The target is a phosphoesterase from Candidatus Falkowbacteria.

Target sequence: MLVAIISDIHDNLLNLTKCLDWCKDHKIKEMICCGDVCDADTLKFLANNFAGKIYLVEGNGETFSETDLKTLKNIKYYGLAGNKKIGGLNLGFCHQHKDIKKITNIGSQALDFIFFGHSHKPWLEKQGPTFLANPGNISGTFFQATFAVLETDYKKLDLKILAHL

Starting minibinder sequence: QSSEAYDEFLLFVWRVQVRNLDRYSLEALDEVRKAREEYLERAESDEEREAIEQIYESFRREWLRAYRRQVAEEEEEQ

Computed backbone of the complex, before any changes:
């Protein structure tokens, strides 16, 4: 199955719309958001325009509240770090690279992927059995606007440049 | 598209990473270095050239870090 991996939206609704339209066209029903959404209006826009489940961690620039989260039924909020089994893969996620160790302390030793954000830089590497990846940023700041798509059946992570969609 | 060279270099770097996730090699680092020269020639602005340089320097730094970690792990296993 396909899982969308996004991060660092920073309230860029135009770019977020491009990502969400692509997700709709490809019938994606699972999304990991590595944080920096940031405001309540952006959070609501994300949730209301994605037909599937969103697994969200806290970034460093969030301005939405717990009250905002309670009204959004398709968001599961993990705070600083989370994990979830999706499509047979054990997936970890956090916002800052330094918090990856918190995933290891909470989740399974057999994580297939760990996703993070914060630097806005698309990145992919392997540490032992685990792939560490940053999908880049939706906002289009510092680096070109991107997100990633995980194909769980083949363990394939593709980078999507929003300007090419 | 005003940043075509930059976009293509970003995808090139990502694809090198995907192809080499089981092993960090100096050969792959050199492949990206050579590609950088080609994409710098294709760039149409100083801003685009600077963006390409930022991608390369980030890649080089992180790739060398991963390579050194890999070498250290291989030596411990021997």
């Amino acid at each position: 199955m396909l899982v969308a991996i996004i991060s660092d939206i920073h309230d860029n609704l135009l770019n977020l719309t491009k990502c969400l339209d692509w997700c709709k066209d490809h019938k994606i029903k699972e999304m990991i958001c590595c944080g920096d959404v940031c405001d309540a209006d952006t959070l609501k826009f994300l949730a209301n325009n994605f037909a599937g489940k969103i697994y969200l961690v806290e970034g460093n620039g969030e301005t939405f509240s717990e009250t905002d989260l309670k009204t959004l039924k398709n968001i599961k909020y993990y705070g600083l770090a989370g994990n979830k089994k999706i499509g047979g893969l054990n997936l970890g996620f956090c916002h800052q690279h330094k918090d990856i160790k918190k995933i290891t302390n909470i989740g399974s030793q057999a994580l297939d992927f760990i996703f993070f954000g914060h630097s806005h830089k698309p990145w992919l590497e392997k540490q032992g059995p685990t792939f560490l990846a940053n999908p880049g940023n939706i906002s289009g700041t510092f680096f070109q606007a991107t997100f990633a798509v995980l194909e769980t059946d083949y363990k394939k992570l593709d980078l999507k440049i929003l300007a090419h969609l | 598209q005003s940043s075509e060279a930059y976009d293509e270099f970003l995808l090139f770097v990502w694809r090198v990473q995907v192809r080499n996730l089981d092993r960090y090699s100096l050969e792959a680092l050199d492949e990206v270095r050579k590609a950088r020269e080609e994409y710098l020639e294709r760039a149409e602005s100083d801003e685009e050239r600077e963006a390409i340089e930022q991608i390369y320097e980030s890649f080089r730094r992180e790739w060398l870090r991963a390579y050194r970690r890999q070498v250290a792990e291989e030596e411990e296993e021997q």

All structures and outcomes here are computed rather than measured, so real binding may differ.

## Mutant 1: Q17M/L21I

Q17M/L21I is predicted to be neutral, and the starting design remains the running best. In the binder's first helix, Met17 still lies against the target's Trp123 but cannot make the hydrogen bond that Gln17 offered to the Leu124 backbone. In the following loop, Ile21 keeps leucine's contacts with target Leu124, Glu125 and Phe131 and adds Lys126, which also forms a salt bridge with binder Asp22. These gains and losses may cancel.

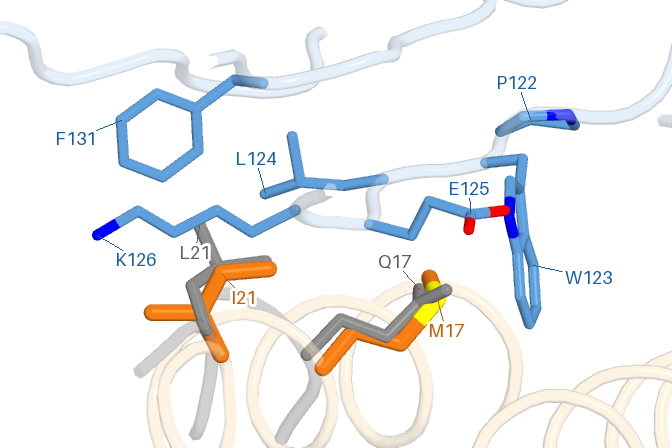
Q17M and L21I near target Trp123, Leu124, Lys126 and Phe131, with old side chains in gray, new ones in orange and target residues in blue. Each close-up shows one of several predicted models, with close polar atoms joined by dashes; a bond that most other predictions lack is treated as absent in the text.

## Mutant 2: V18Q/A66V

With V18Q/A66V, computed binding goes up, making this the running best. Binder Val18 only grazed the target's Leu124 and Leu157, whereas the longer Gln18 rests on Leu124 and hydrogen-bonds to the Leu157 backbone. In the binder's third helix, Val66 reaches target Glu125, where alanine had no lasting contact. The salt bridge from binder Asp22 to target Lys126 also appears. Either mutation could be responsible.

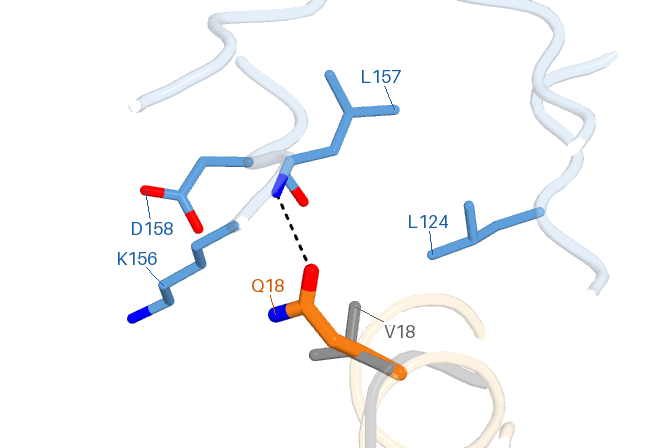
V18Q beside target Leu124 and Leu157.

## Mutant 3: L11H/Q18I/V66P

Computed binding stays about level for L11H/Q18I/V66P, which is not kept. The binder adopts a different pose. Its His11 hydrogen-bonds to the target's Leu124 backbone, whereas Leu11 lay against Leu159 and Ile161. Binder Ile18 meets target Pro122 and Trp123, and Pro66, a poor helix former, loses touch with the target. With the whole arrangement changed, the tie says little about these residues in the original pose.

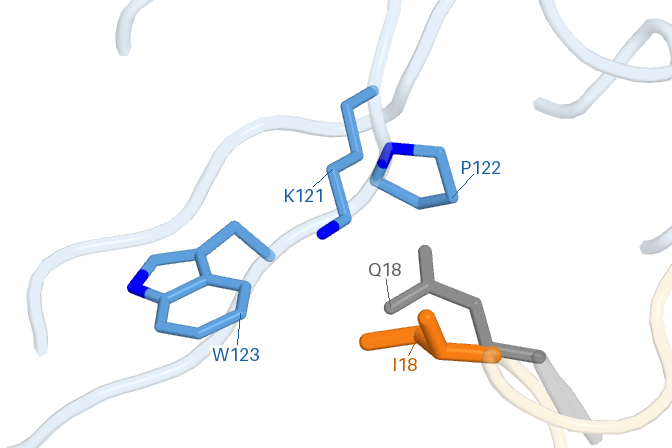
Q18I near target Pro122 and Trp123, with the old binder laid onto the new pose.

## Mutant 4: R42L/F59Y

R42L/F59Y is predicted to be beneficial and becomes the running best. Binder Phe59, in the third helix, touched only the target's Trp123. Tyr59 also reaches Lys121, Pro122 and Phe143 and hydrogen-bonds to the Pro122 backbone. Position 42, in the binder's second helix, makes no steady target contact as arginine or leucine. Tyrosine offers the more visible explanation, but an indirect effect of Leu42 cannot be excluded.

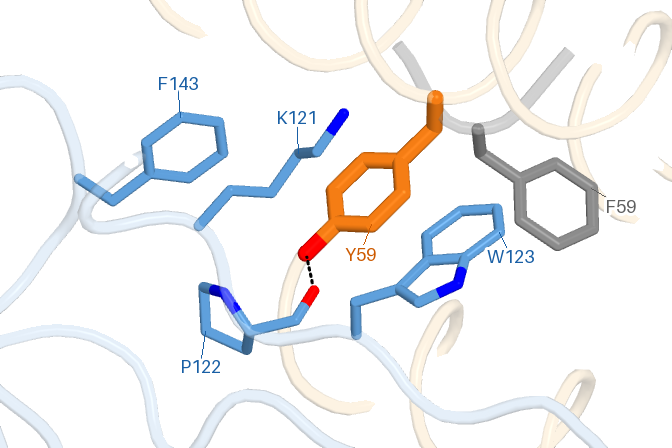
F59Y among target Lys121, Pro122, Trp123 and Phe143.

## Mutant 5: Q18T/E62R

Q18T/E62R brings computed binding down and is set aside. Binder Thr18 loses the hydrogen bond to the target's Leu157 backbone and only brushes Leu124. In the third helix, binder Arg62 still touches target Trp123 and removes a like-charge pairing with Glu125, but gives up glutamate's salt bridge to Lys121. Either lost polar contact could contribute.

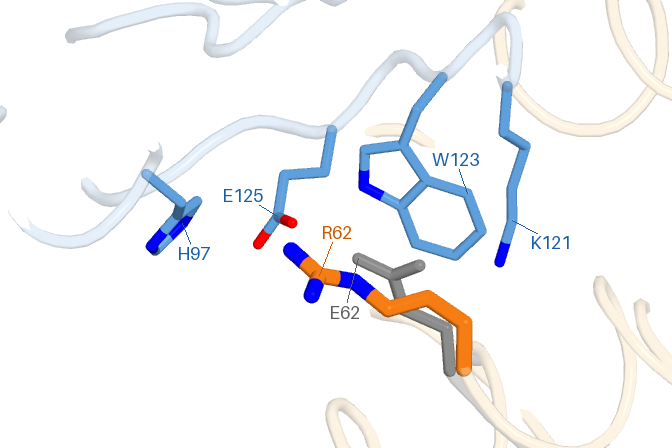
E62R near target Lys121, Trp123 and Glu125.

## Mutant 6: L10F/E62K/R69F

Computed binding falls sharply with L10F/E62K/R69F, and the running best stands. No reliable pose emerges, so only the old contacts offer clues. Binder Leu10 sat against the target's Pro122, where phenylalanine may be too bulky. Binder Glu62 and Arg69 formed salt bridges with target Lys121 and Glu125, respectively, and neither replacement has the charge to preserve its bridge.

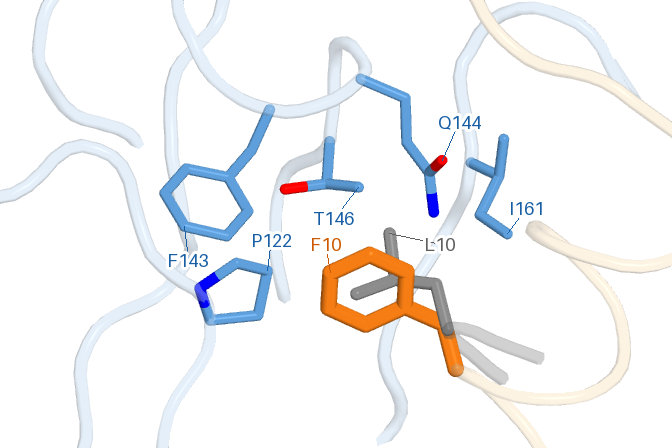
L10F near target Pro122, Gln144 and Ile161.

## Mutant 7: W14V

On its own, W14V is predicted to be strongly deleterious, and it is discarded. Binder Trp14, in the first helix, spans the target's Pro122 to Leu124 and Leu157 to Leu159 and hydrogen-bonds to the Leu157 backbone. Valine has neither the broad ring nor its NH donor, and the mutant yields no trustworthy pose. This single mutation suggests that Trp14 anchors the interface.

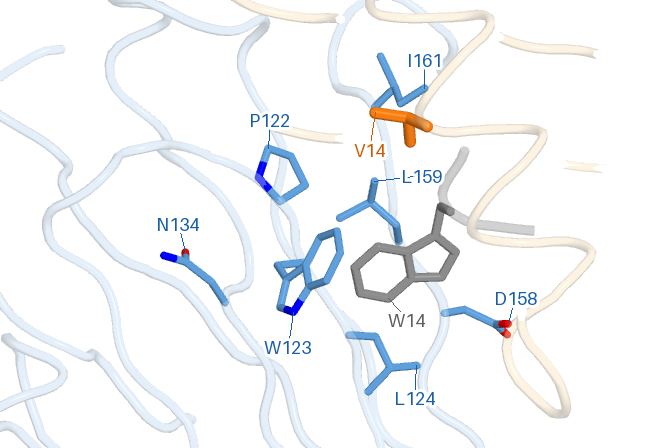
W14V near target Pro122, Trp123, Leu124 and Leu159.

## Mutant 8: E8L/W14I/V66H

For E8L/W14I/V66H, computed binding goes down steeply, leaving the running best in place. Binder Ile14 retains only the target's Pro122 from tryptophan's contacts, and binder Gln17 and Tyr24 lose their hydrogen bonds to the target's Leu124 backbone. Binder positions 8 and 66 are marginal before and after, the former near target His164 and the latter near Trp123 and Glu125. Losing tryptophan is the likeliest cause.

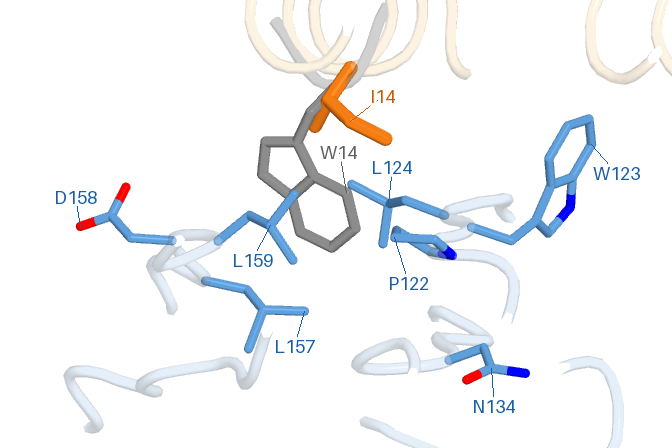
W14I near target Pro122, Leu124 and Leu157.

## Mutant 9: E8F/L11F/V66I

The predicted effect of E8F/L11F/V66I is strongly deleterious, so it is dropped. No dependable pose is found. Binder Glu8 and Val66 hardly touched the target, while Leu11 lay against the target's Ile161. An aromatic ring at position 11 may crowd that contact, although the three mutations cannot be separated.

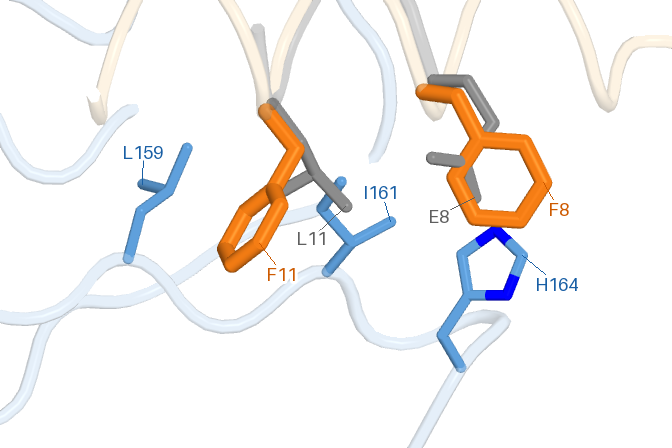
E8F and L11F near target Leu159, Ile161 and His164.

## Mutant 10: Y6R/L21I/E62G

Y6R/L21I/E62G sends computed binding up and takes over as the running best. Near the start of the first helix, binder Arg6 stays against the target's Gln144, without tyrosine's hydrogen bond to its backbone. Binder Ile21 again adds target Lys126. Binder Gly62 sacrifices the salt bridge to target Lys121 but removes a negative charge near Glu125, so that bridge appears dispensable. Binder Leu10 also gains target Gln144 and Leu159. No single mutation can take the credit.

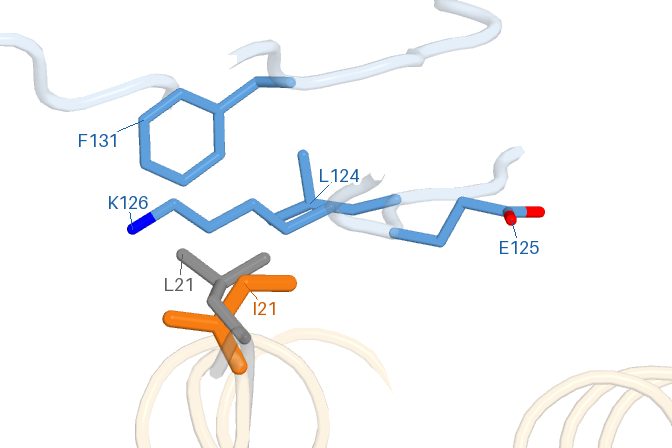
L21I beside target Leu124, Glu125, Lys126 and Phe131.

## Mutant 11: Y59F

Restoring phenylalanine with Y59F is predicted to be beneficial, and the mutation is carried forward. By now binder Tyr59 only skims the target's Trp123, and Phe59 does the same, so the contacts do not explain the gain. The hydroxyl may have become a liability without its earlier hydrogen-bond partner. A residue's value can depend on the mutations around it.

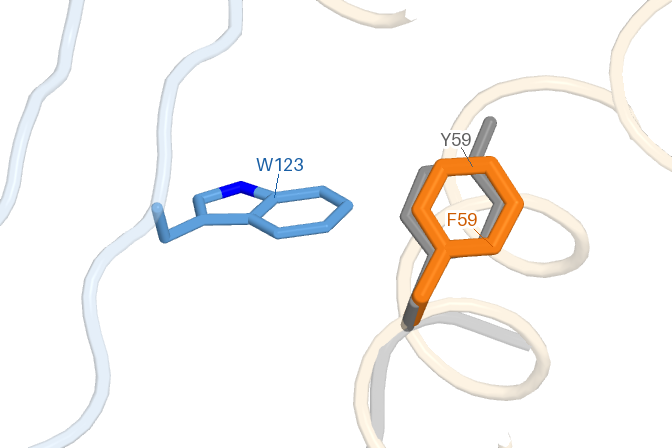
Y59F beside target Trp123.

## Mutant 12: R6W/D22S/Y24W

Computed binding goes down with R6W/D22S/Y24W, which is not retained. Binder Trp6 still contacts the target's Gln144 and adds a hydrogen bond through its own backbone. In the binder's loop, Ser22 loses the salt bridge to target Lys126, and Trp24 trades tyrosine's hydrogen bond to the Lys126 backbone for contact with Trp123 and Glu125. The larger rings apparently do not make up for releasing Lys126.

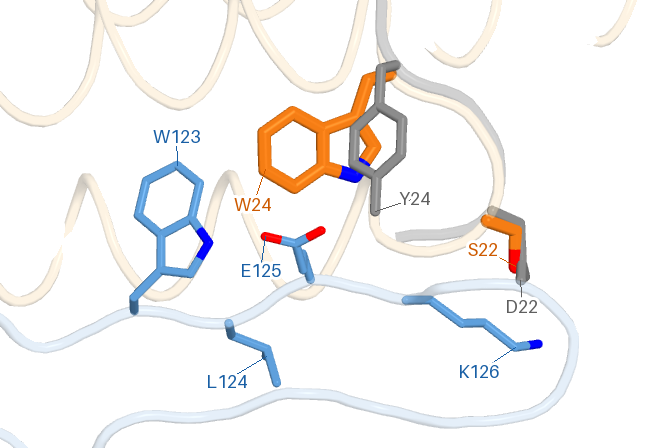
D22S and Y24W near target Trp123, Glu125 and Lys126.

## Mutant 13: R6H/W14V

R6H/W14V causes a large drop in computed binding and is rejected. Binder His6 makes only slight contact with the target's Gln144. Binder Val14 merely grazes target Leu159, giving up tryptophan's broad coverage and its hydrogen bond to Leu157. Binder Gln17 also loses its bond to the target's Leu124 backbone. The earlier result for W14V alone suggests that this mutation is enough to explain the drop.

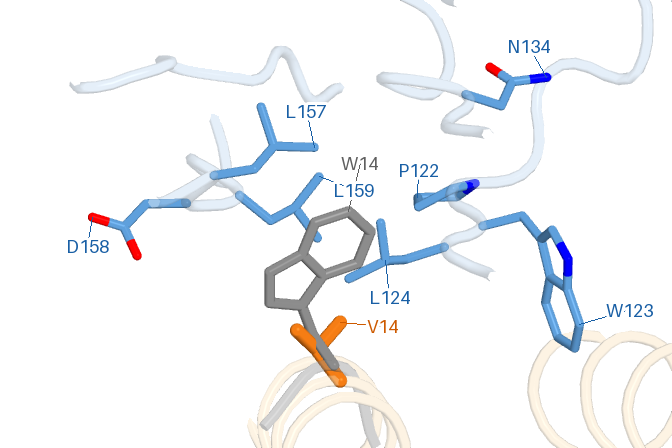
W14V near target Pro122, Leu124, Leu157 and Leu159.

## Mutant 14: S58D

The single mutation S58D is predicted to be deleterious, so serine stays. In the third helix, binder Ser58 lightly touches the target's Lys121 and Phe143, while Asp58 forms a salt bridge with Lys121. The contacts therefore do not account for the loss. Aspartate's low helix propensity, or the cost of stripping water from its charge, may outweigh the new pairing.

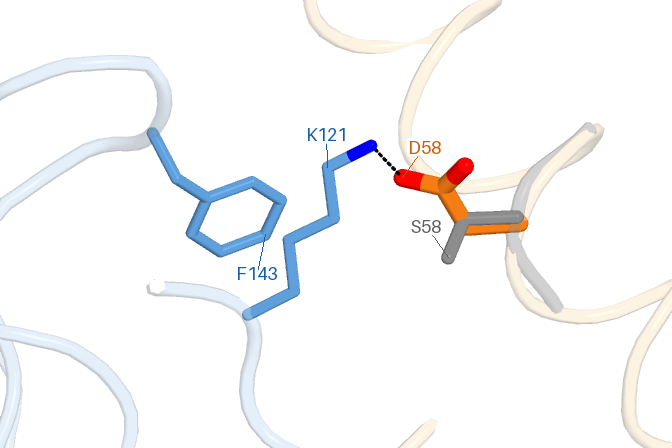
S58D beside target Lys121 and Phe143.

## Mutant 15: E8R

E8R leaves computed binding essentially unchanged and is not adopted. Binder Glu8 sits at the fringe of the target's His164, and Arg8 has no persistent target contact. Tolerance of a full charge reversal suggests that this position contributes little to the interface.

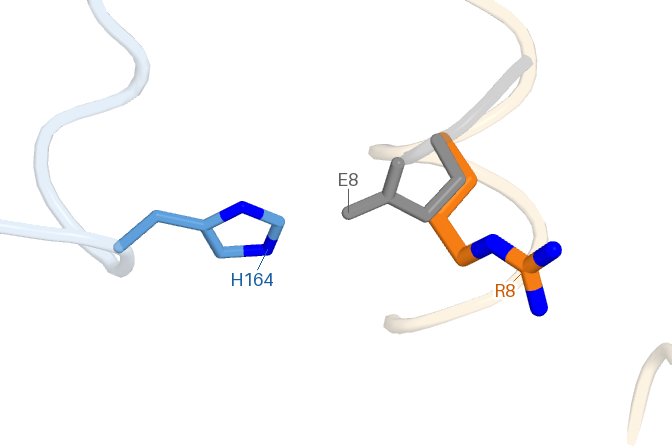
E8R near target His164.

## Mutant 16: Q18V/G62E

Returning two positions to their starting residues with Q18V/G62E is predicted to be strongly deleterious, and the running best holds. Binder Val18 touches the target's Leu124 but cannot hydrogen-bond to the Leu157 backbone as glutamine did. Binder Glu62 regains contact with target Trp123, yet puts a negative charge near Glu125 without recovering the Lys121 salt bridge. Both changes plausibly contribute.

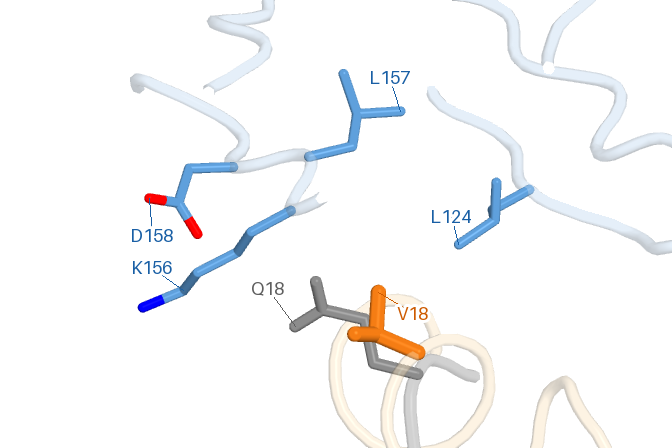
Q18V beside target Leu124 and Leu157.

## Mutant 17: S3N/Q17M

Computed binding goes up for S3N/Q17M, the new running best. Binder position 3, ahead of the first helix, has no lasting target contact with either residue. Binder Met17 exchanges glutamine's hydrogen bond to the target's Leu124 backbone for nonpolar contact with Leu124, while keeping Trp123. Its flexible, hydrophobic chain may suit that pair. However, Q17M was part of a neutral mutant earlier, so the surroundings or Asn3 may matter too.

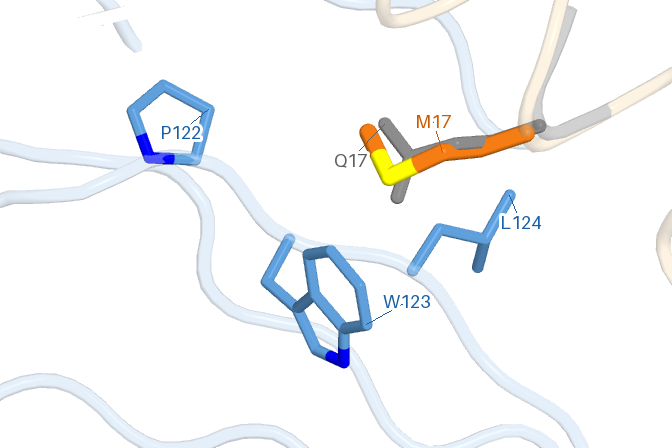
Q17M beside target Pro122, Trp123 and Leu124.

## Mutant 18: L10T/L11V/Q18A

L10T/L11V/Q18A is predicted to be deleterious and is not carried forward. Binder Thr10 hydrogen-bonds to the target's Gln144 and touches Ile161, but loses leucine's contacts with Pro122 and Leu159. Binder Val11 keeps target Ile161, while Ala18 loses the bond to the target's Leu157 backbone. Binder Met17 also slips off target Leu124. The smaller side chains probably leave this largely nonpolar surface less well covered.

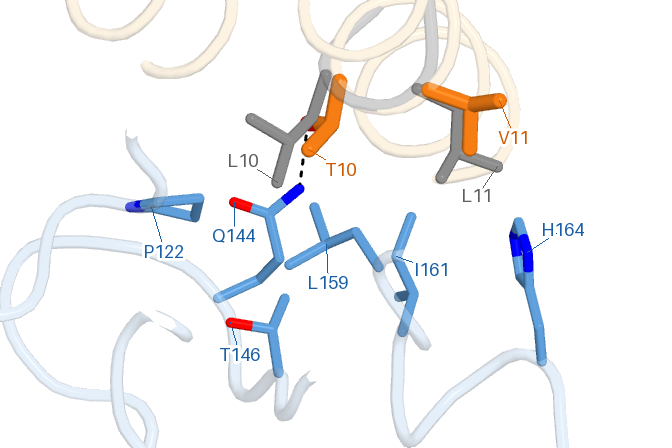
L10T and L11V near target Pro122, Gln144, Leu159 and Ile161.

## What the predictions favor

The overall best is mutant 17, whose computed binding is far above that of the starting design. It carries S3N/Y6R/Q17M/V18Q/L21I/R42L/E62G/A66V and has a confidently predicted interface.

Final sequence: QSNEARDEFLLFVWRVMQRNIDRYSLEALDEVRKAREEYLELAESDEEREAIEQIYESFRRGWLRVYRRQVAEEEEEQ

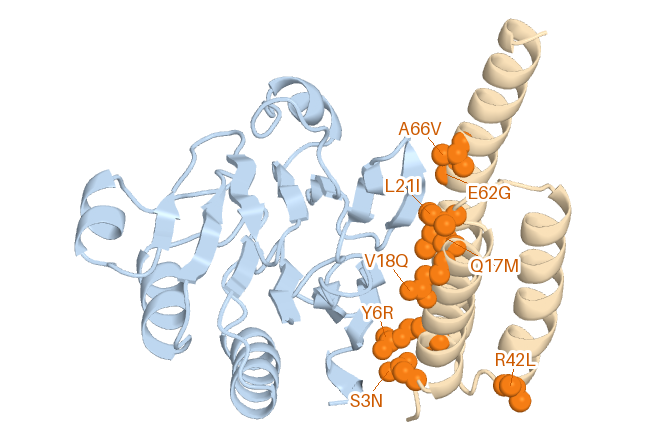
The whole final complex, with the target in pale blue, the binder in pale orange and side chains that differ from the start as orange spheres.

Above all, the predictions favor tryptophan at binder position 14, covering the target's Pro122 to Leu124, Leu157 and Leu159 and hydrogen-bonding to the Leu157 backbone. Around it they favor aliphatic side chains: Leu10 against target Pro122 and Leu159, Leu11 against Ile161, Met17 against Trp123 and Leu124, and Ile21 against Leu124 and Phe131. At binder position 18, they favor a glutamine that reaches the target's Leu157 backbone.

Polar contacts border this core. Binder Arg6 meets target Gln144, and Asp7, which is never varied, hydrogen-bonds to Gln144 and His164. Binder Asp22 and Tyr24 hold target Lys126, while Arg65 and Arg69 pair with Glu125. In the third helix, the favored design also has Phe59, an uncharged Gly62, and Val66 against target Glu125.

The clearest things to avoid are valine or isoleucine at binder position 14 and aspartate at 58. With less certainty, because the mutations come in groups, the predictions disfavor phenylalanine at 10 or 11, short side chains at 10 or 18, a charge at 62, and loss of the loop's polar contacts with target Lys126.